Reading side chains at a nanobody interface

The starting design is a nanobody modelled against the C-terminal region of its target, a bacterial STAS domain-containing protein.

Target sequence: MNKPVECHIRVDPPWLMINPVGYFAEALGKKLTESVKAVNLQGLKYVIFDFSEAPVVNSNGLAALIDICENLQDTHHLEIGFCKMSNLVLEAFQIAGMNQVGTLFATVEEAKAYFGS

Starting nanobody: DVQLQESGGGSVQAGGSLTLSCTASGLFGRSYRLGWYRQAPGKERELIATILFYGKTNYKDSVQGRFIITRDNTGDNTKSTVTLQMNRLKPEDTAVYYCNTYNYFTREETWGQGTRVTVSS

Backbone model:
């Protein structure tokens, strides 16, 4: 019995908070893509991903995440933060070079301190 | 392990300028705040300037407008060189200056050995 995939988004300018839920593979990647497309990005400067409820990612999920982050950075000039990754997600991020895509943080609070300073 | 190498201290007359340099190596990614603290004789160590990976800076009020912090990162994000250009120096700027890193991902902090700056009146 697998939990359904969800993607919780909160807009709190200048912040876009994204909390993916479940196995971060193709299905969650598609859900994230659709959810982000529905967001009005006006007035936002930072995107913070909280992986506390997405403890495992595969290559299809990573590819989707990279595509979304590149669009947010290149088209909308948002800075990207990744928080609360499990050890498995961190290993996948290291292999994929995600530390070049965005900034890693221990917590959402550390990310806000970093970007808001 | 993060390693810090400081240079550029010395003596200067009031009104003069000095540039401090710190090379941080052993970094991983973009999560490091780099900065400078100073400690004058008989005083507590105080934070004077910080800089983030993408160039956002903060300054203590007493040095704002006189000190300029800059940062150059290697393309693989394993090294950064941070500089502190200190202009219009005053005798009260006399202190030992310490390079510092804080990692927002691991919460680890690393300190340099310190470099002495003396400003004579």
């Amino acid at each position: 019995m697998n939990k359904p995939v969800e993607c919780h988004i909160r807009v709190d300018p200048p912040w876009l908070m994204i909390n993916p839920v479940g196995y971060f593979a193709e299905a969650l990647g598609k859900k994230l893509t659709e959810s982000v497309k529905a967001v009005n990005l006006q007035g936002l400067k930072y995107v913070i991903f909280d992986f506390s409820e997405a403890p495992v990612v595969n290559s299809n999920g990573l590819a989707a995440l990279i595509d979304i982050c590149e669009n947010l950075q290149d088209t909308h000039h948002l800075e990207i933060g990744f928080c609360k990754m499990s050890n498995l997600v961190l290993e996948a991020f290291q292999i994929a070079g995600m530390n070049q895509v965005g900034t890693l943080f221990a917590t959402v609070e550390e990310a806000k301190a970093y970007f808001g300073s | 392990d993060v390693q810090l190498q400081e240079s550029g201290g010395g003596s200067v007359q009031a009104g003069g300028s000095l540039t401090l340099s710190c090379t941080a190596s052993g970094l991983f990614g973009r999560s490091y705040r780099l900065g400078w603290y100073r400690q004058a004789p008989g005083k507590e160590r105080e934070l004077i300037a910080t800089i983030l990976f993408y160039g956002k800076t903060n300054y203590k009020d007493s040095v704002q407008g006189r000190f300029i912090i800059t940062r150059d990162n290697t393309g693989d994000n394993t090294k950064s060189t941070v500089t502190l250009q200190m202009n219009r120096l005053k005798p009260e700027d006399t202190a030992v200056y310490y390079c510092n890193t804080y990692n927002y991902f691991t919460r680890e902090e690393t300190w340099g050995q310190g470099t002495r700056v003396t400003v004579s009146s």

Numbering runs sequentially along each chain and follows no antibody scheme. The binder's CDR1 lies by target Asn99 to Leu104, CDR2 covers Tyr114 to Ser117 at the end of the target chain, and CDR3 spans the strand carrying target Phe105 and the helix carrying Glu110. All structures and binding outcomes here come from computation, not measurement. Each candidate is built from, and compared with, the best design so far, called the template.

1. Binder Lys56 in CDR2 rests against target Ser117, and Arg107 in CDR3 forms a salt bridge with target Glu110. Does K56T/R107E make a weaker binder? Yes, it is predicted to be much weaker. The candidate cannot be placed reliably. A glutamate facing target Glu110 probably turns attraction into repulsion, though the shorter side chain at 56 may contribute.

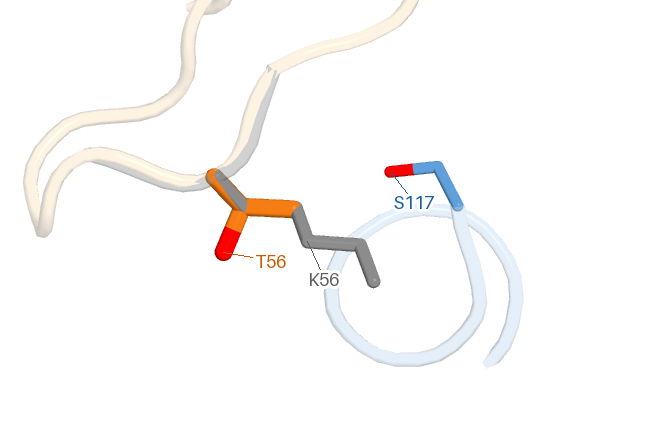
K56T near target Ser117, laid onto the template's pose, with the old side chain gray, the new one orange and the target blue. Throughout, dashed lines are the polar contacts of just the one model drawn; a bond that most other predictions lack is treated as absent in the text.

2. Binder Leu52 in CDR2 leans on target Tyr114. How does L52I compare with the template? It is predicted to outperform it by a wide margin. Ile52 keeps the contact, and binder Tyr54 gains a hydrogen bond to target Thr103. Branching closer to the backbone may seat the loop better. This candidate becomes the template.

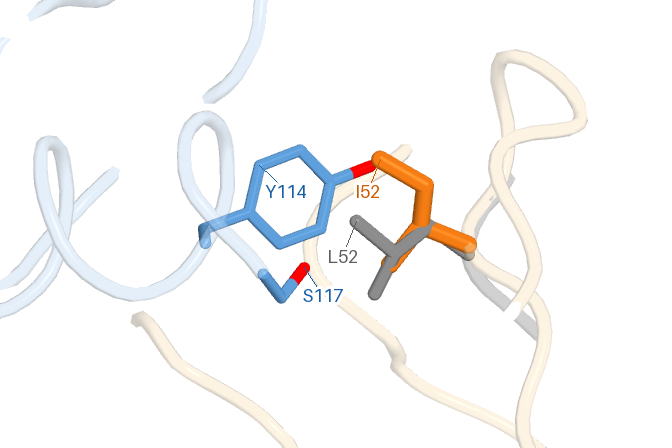
L52I with target Tyr114 and Ser117.

3. Binder Ser31 in CDR1 hydrogen-bonds to the backbone of target Leu104, while Tyr102 and Arg107 in CDR3 both engage target Glu110. Does S31A/Y102R/R107P outperform the template? No, it is predicted to fall far behind. No dependable pose emerges. Alanine lacks the hydroxyl and proline lacks the charge, but their effects cannot be separated from that of Y102R.

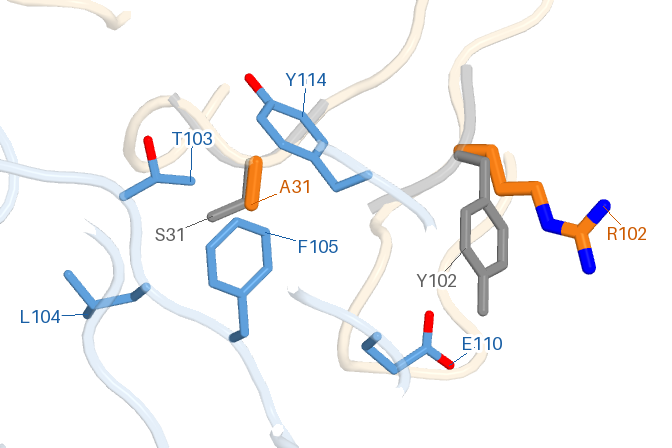
S31A and Y102R, laid onto the template's pose, with target Leu104, Phe105 and Glu110.

4. Binder Lys56 now hydrogen-bonds to the backbone of target Phe115 and touches Ser117; binder Ser31 and Arg107 hold target Leu104 and Glu110. Is the binder improved by S31N/K56R/R107G? It appears not; predicted binding worsens sharply. The placement is uncertain. Position 56 stays positive, but glycine cannot form the salt bridge and asparagine may crowd position 31.

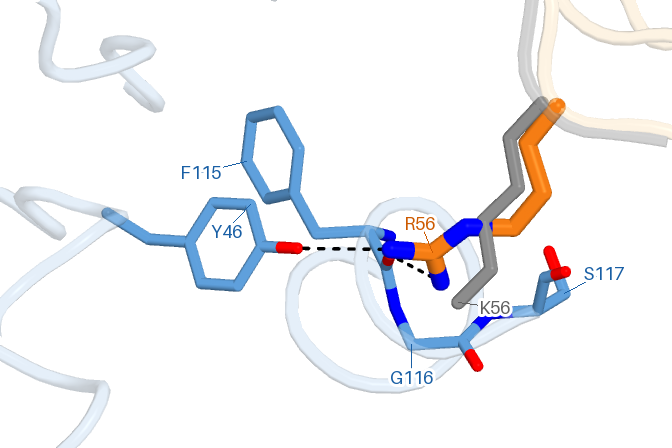
K56R with target Tyr46, Phe115, Gly116 and Ser117.

5. S31L changes only the binder serine that bonds to the backbone of target Leu104. Which way does predicted binding move? Steeply downward. The model finds no convincing fit. Leucine is larger and its side chain cannot hydrogen-bond, so this spot probably calls for a small polar group.

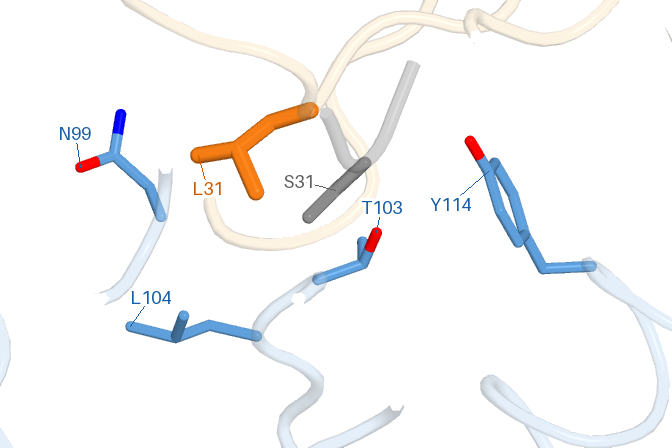
S31L with target Asn99, Thr103, Leu104 and Tyr114.

6. Binder Phe53 in CDR2 bonds through its backbone to target Tyr114, and binder Phe105 in CDR3 meets target Leu90, Leu104 and Phe105. Should F53W/F105L leave binding intact or change it? Change it for the better, the prediction says. Trp53 retains the backbone bond, Leu105 covers target Leu104 and Phe105 but not Leu90, and binder Tyr102 settles against target Glu110. Leucine seems sufficient for this hydrophobic patch, although either replacement could supply the gain. Both enter the template.

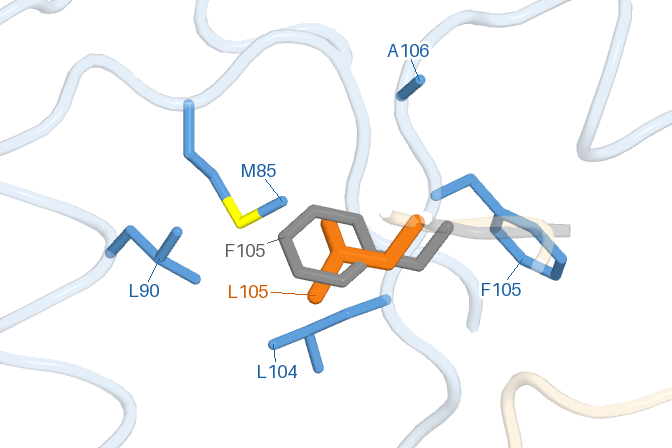
F105L with target Leu90, Leu104 and Phe105.

7. Binder Lys56 now bonds to the backbone of target Gly116 and Ser117 and lies along the latter. Does K56S weaken binding? Yes, greatly, according to the prediction. Ser56 keeps only the bond to target Ser117. Lysine's reach and positive charge may suit the carbonyls and free carboxylate at the chain's end.

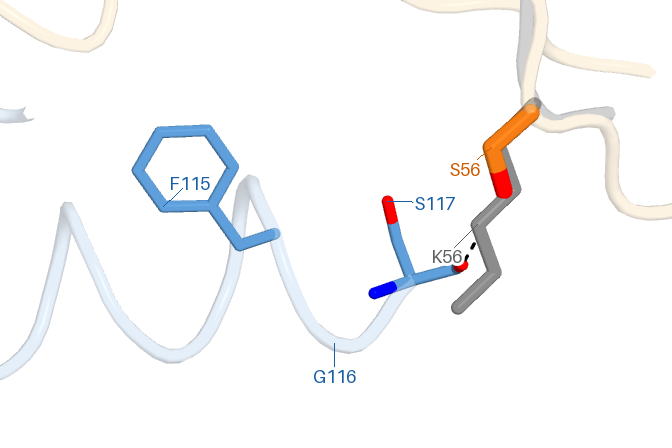
K56S with target Phe115, Gly116 and Ser117.

8. Binder Ser31 bonds to target Leu104, and binder Leu105 covers that residue and target Phe105. How does S31G/L105R measure up? It is expected to underperform the template badly. Its position on the target is unresolved. Removing the hydroxyl or bringing a charge to a hydrophobic patch could each be responsible.

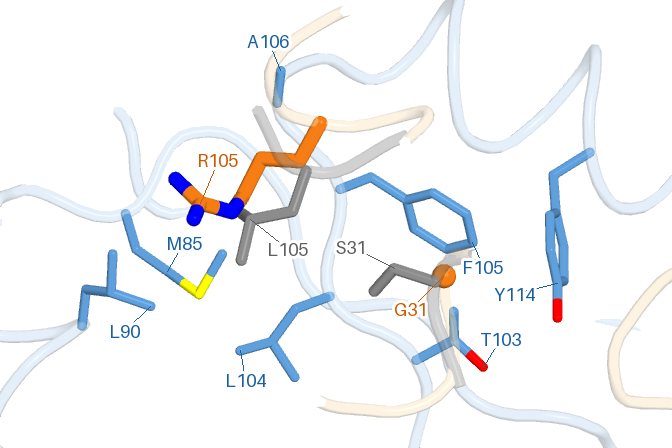
L105R and S31G, laid onto the template's pose, with target Leu90, Leu104 and Phe105.

9. Binder Phe28 in CDR1 touches target Gln94 and Asn99, and Arg107 pairs with target Glu110. Binder Tyr104 in CDR3 nestles among target Phe105, Glu110, Ala113 and Tyr114, with a backbone-to-backbone bond to Ala106. Does F28T/Y104F/R107G beat the template? No, its predicted binding is far poorer. Thr28 bonds through its backbone to target Asn99, and Phe104 keeps the packing but loses the backbone bond. The salt bridge disappears, as do binder Tyr102's packing against target Glu110 and Lys56's bond to target Ser117. A loosened CDR3 is a plausible cause.

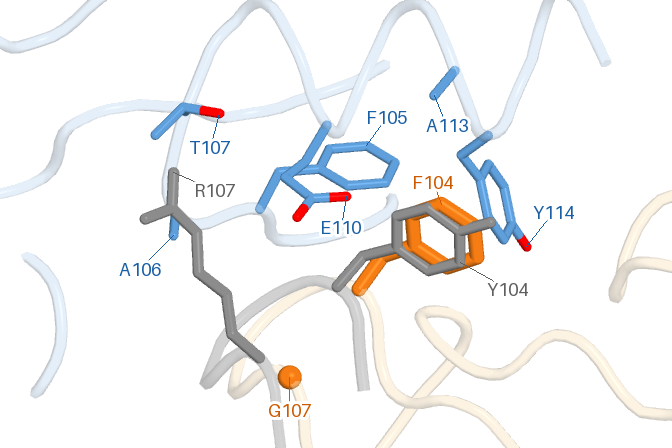
Y104F and R107G with target Phe105, Ala106, Glu110 and Tyr114.

10. Binder Arg33 in CDR1 has no lasting contact with the target. Is R33K an improvement? It appears not; predicted binding hardly changes. Lys33 also stays clear, and keeping the charge at a position off the interface probably disturbs little. The template retains arginine.

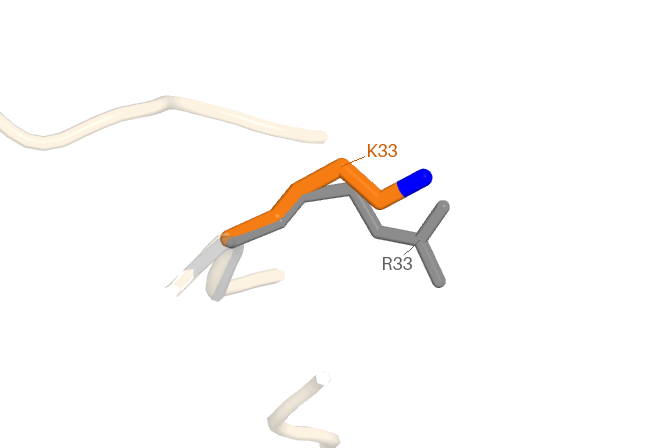
R33K, with no target residue close enough to be drawn.

11. F28T/R107G replaces the binder's ring beside target Gln94 and Asn99 and its arginine paired with target Glu110. In which direction does predicted binding go? Far downward. No trustworthy pose is found. Y104F is thus not needed for a large loss; the missing salt bridge is a likely cause, but F28T could share the blame.

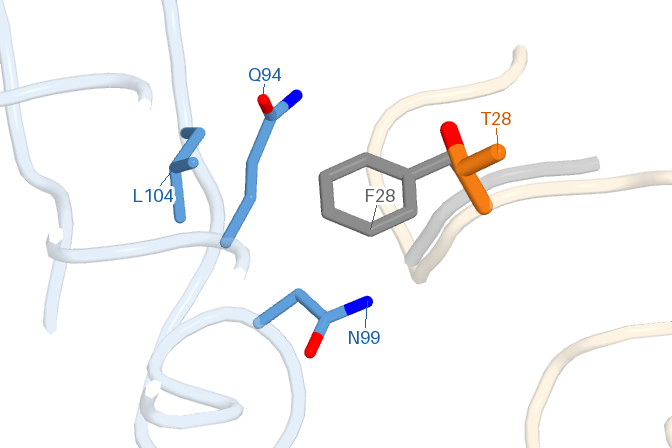
F28T with target Gln94, Asn99 and Leu104.

12. In CDR2, binder Tyr54 touches target Glu79, Tyr114 and Phe115 and bonds to Thr103, while Asn58 grazes target Ser117. Binder Phe28 lies by target Gln94 and Asn99. Should F28Y/Y54F/N58L preserve binding or alter it? Alter it, much for the worse, in the prediction. The nanobody shifts: Tyr28 loses contact, Phe54 merely touches target Thr103, and Leu58 meets target Ala113 and Tyr114. Binder Thr50, Ile52 and Lys56 gain contacts, but Arg30 lets go of target Gln100, Thr103 and Tyr114. A more hydrophobic CDR2 may favor this poorer seating.

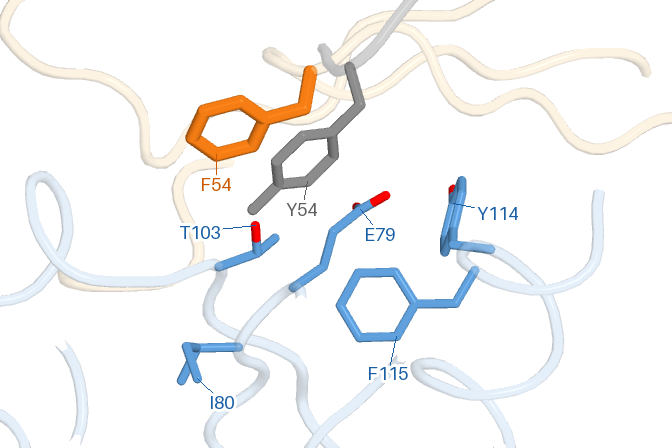
Y54F with target Glu79, Thr103, Tyr114 and Phe115.

13. Binder Arg30 in CDR1 bonds to target Gln100 and Tyr114 and lies across Gly102 and Thr103. Binder Asn58 brushes target Ser117, and Tyr104 sits between target Phe105 and the helix. Is R30Q/N58P/Y104R a weaker binder? Yes, far weaker by prediction. It has no well-defined placement. Two extensively engaged side chains change together, and proline may distort CDR2, so no single cause stands out.

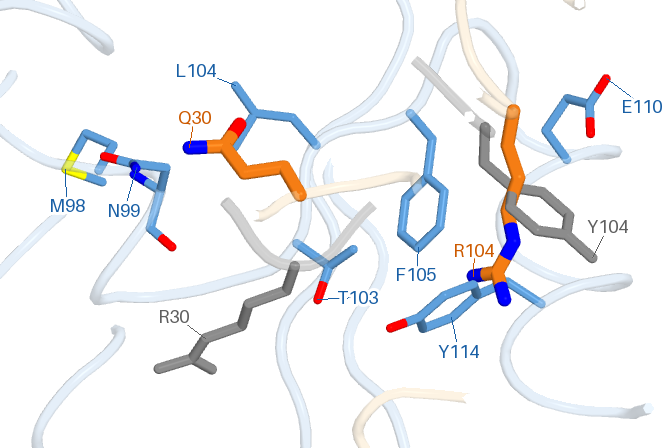
Y104R and R30Q, laid onto the template's pose, with target Thr103, Phe105, Glu110 and Tyr114.

14. Binder Phe28 rests against target Gln94 and Asn99. How does F28N compare with the template? It probably matches it in predicted binding. Asn28 hydrogen-bonds to target Asn99; binder Leu105 reaches target Leu90, while Lys56 loses its bond to target Ser117. An amide seems to serve these polar neighbors about as well as a ring. The template is unchanged.

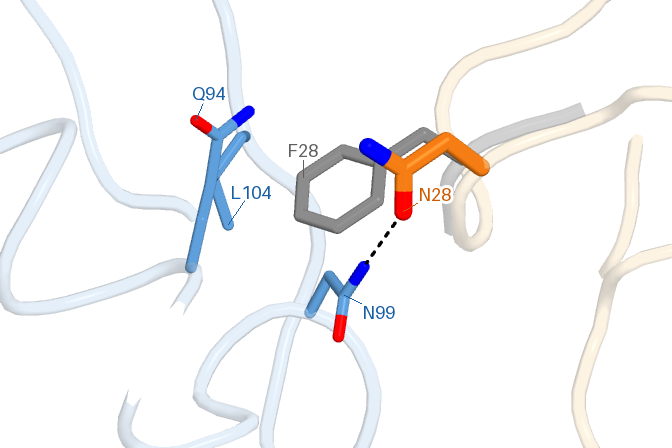
F28N with target Gln94, Asn99 and Leu104.

15. Binder Leu105 covers target Leu104 and Phe105. Does L105D outperform the template? No, predicted binding is much worse. The model cannot settle on a pose. Burying a carboxylate against nonpolar side chains is costly, which suggests that this position needs a hydrophobic residue.

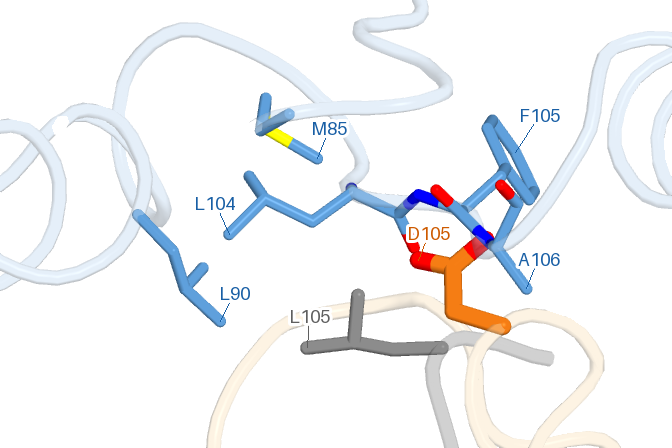
L105D, laid onto the template's pose, with target Leu90, Leu104 and Phe105.

16. Binder Ile52 leans on target Tyr114, while Tyr102 and Arg107 grip target Glu110. Does I52V/Y102N/R107N improve the binder? It appears not; modelled binding drops heavily. The docking is unreliable. The asparagines are probably too short, and lack the charge, to hold target Glu110, though valine's smaller surface may also matter.

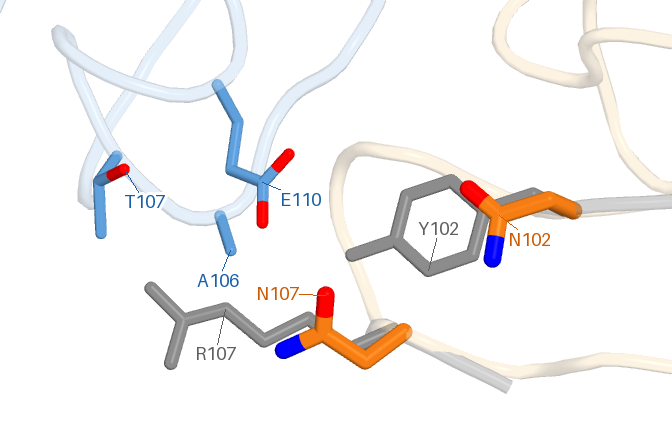
R107N and Y102N, laid onto the template's pose, with target Ala106, Thr107 and Glu110.

17. Binder Phe28 meets target Gln94 and Asn99, and Gly29 just skims the latter. Binder Tyr54 touches target Glu79, Tyr114 and Phe115 and bonds to Thr103. Which way does F28N/G29L/Y54Q move predicted binding? Upward: it improves. Asn28 bonds to target Asn99, Leu29 makes no lasting contact, and Gln54 bonds to both target Thr103 and Tyr114. Binder Arg30 adds bonds to target Asn99 and Thr103, while bonds from binder Lys56 to target Ser117 and from framework Asp76 and Asn77 to target Gln100 go. The reorganized polar network may explain the gain; F28N alone was neutral, and the other replacements are not separated. All three join the template.

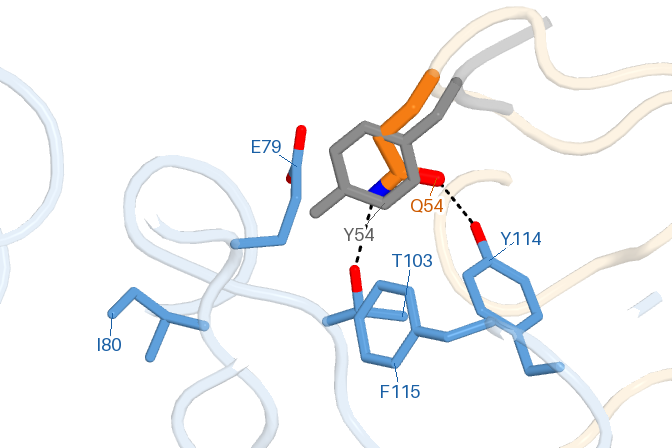
Y54Q with target Glu79, Thr103, Tyr114 and Phe115.

18. Binder Arg30 bonds to target Asn99, Gln100, Thr103 and Tyr114, Ser31 to target Leu104, and Gln54 to target Thr103 and Tyr114. Should R30S/S31L/Q54Y leave binding intact? It is expected to change it greatly for the worse. No credible pose remains. S31L was already damaging alone, and serine probably cannot span arginine's partners; the returning tyrosine cannot be judged separately.

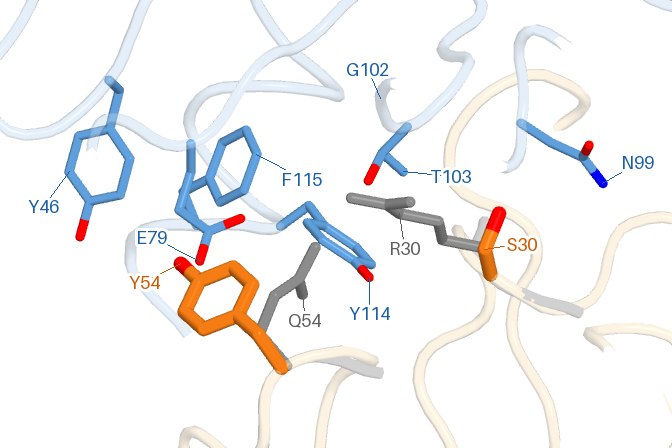
R30S and Q54Y, laid onto the template's pose, with target Glu79, Asn99, Thr103 and Tyr114.

19. Binder Gln54 touches target Glu79 and bonds to Thr103 and Tyr114. Does Q54L make a weaker binder? Yes, it is predicted to be weaker. Leu54 touches target Glu79, Tyr114 and Phe115 but forms neither bond. Binder Arg30 gains a salt bridge to target Glu79 and Lys56 switches from target Phe115 to Gly116, while Trp53 loses its bond to target Tyr114. Packing alone seems unable to replace the polar links.

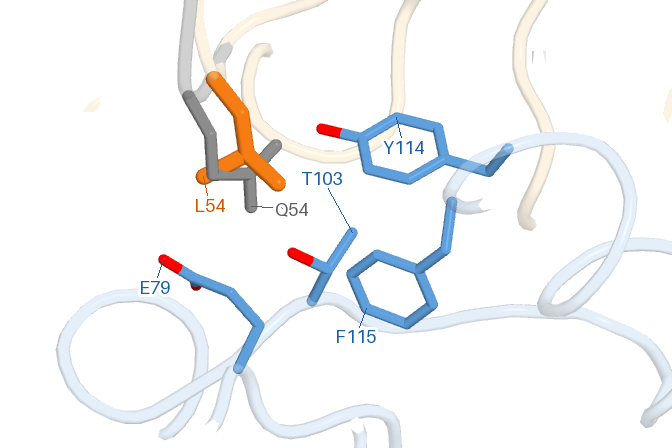
Q54L with target Glu79, Thr103, Tyr114 and Phe115.

The best design overall is candidate 17, carrying F28N/G29L/L52I/F53W/Y54Q/F105L. It is predicted to bind far better than the starting nanobody, with a confidently modelled interface.

Final nanobody: DVQLQESGGGSVQAGGSLTLSCTASGLNLRSYRLGWYRQAPGKERELIATIIWQGKTNYKDSVQGRFIITRDNTGDNTKSTVTLQMNRLKPEDTAVYYCNTYNYLTREETWGQGTRVTVSS

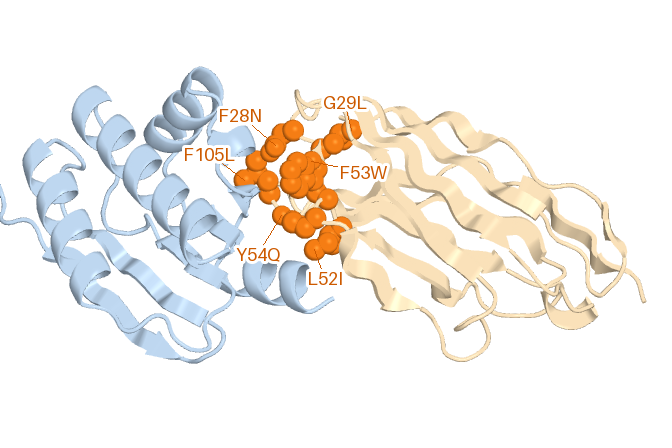
The final complex, with the target pale blue, the binder pale orange and side chains that differ from the start as orange spheres.

Against this target, the predictions favor hydrophobic contacts framed by hydrogen bonds. They prefer isoleucine to leucine at binder position 52, against target Tyr114, and a nonpolar residue at 105, over target Leu104 and Phe105. They also favor small, polar Ser31 at the target's strand, long, positive Lys56 at its chain end, and a side chain at 54, such as glutamine, that can bond to target Thr103.

Binder Arg30, Tyr104 and the Tyr102 and Arg107 pair at target Glu110 also look worth keeping, although they are only ever replaced in combination. Binder position 28 accepts asparagine as well as phenylalanine, and 33 accepts lysine. The predictions disfavor bulk at 31, charge at 105, a short side chain at 56, a purely nonpolar one at 54, and combinations that give up the salt bridge to target Glu110.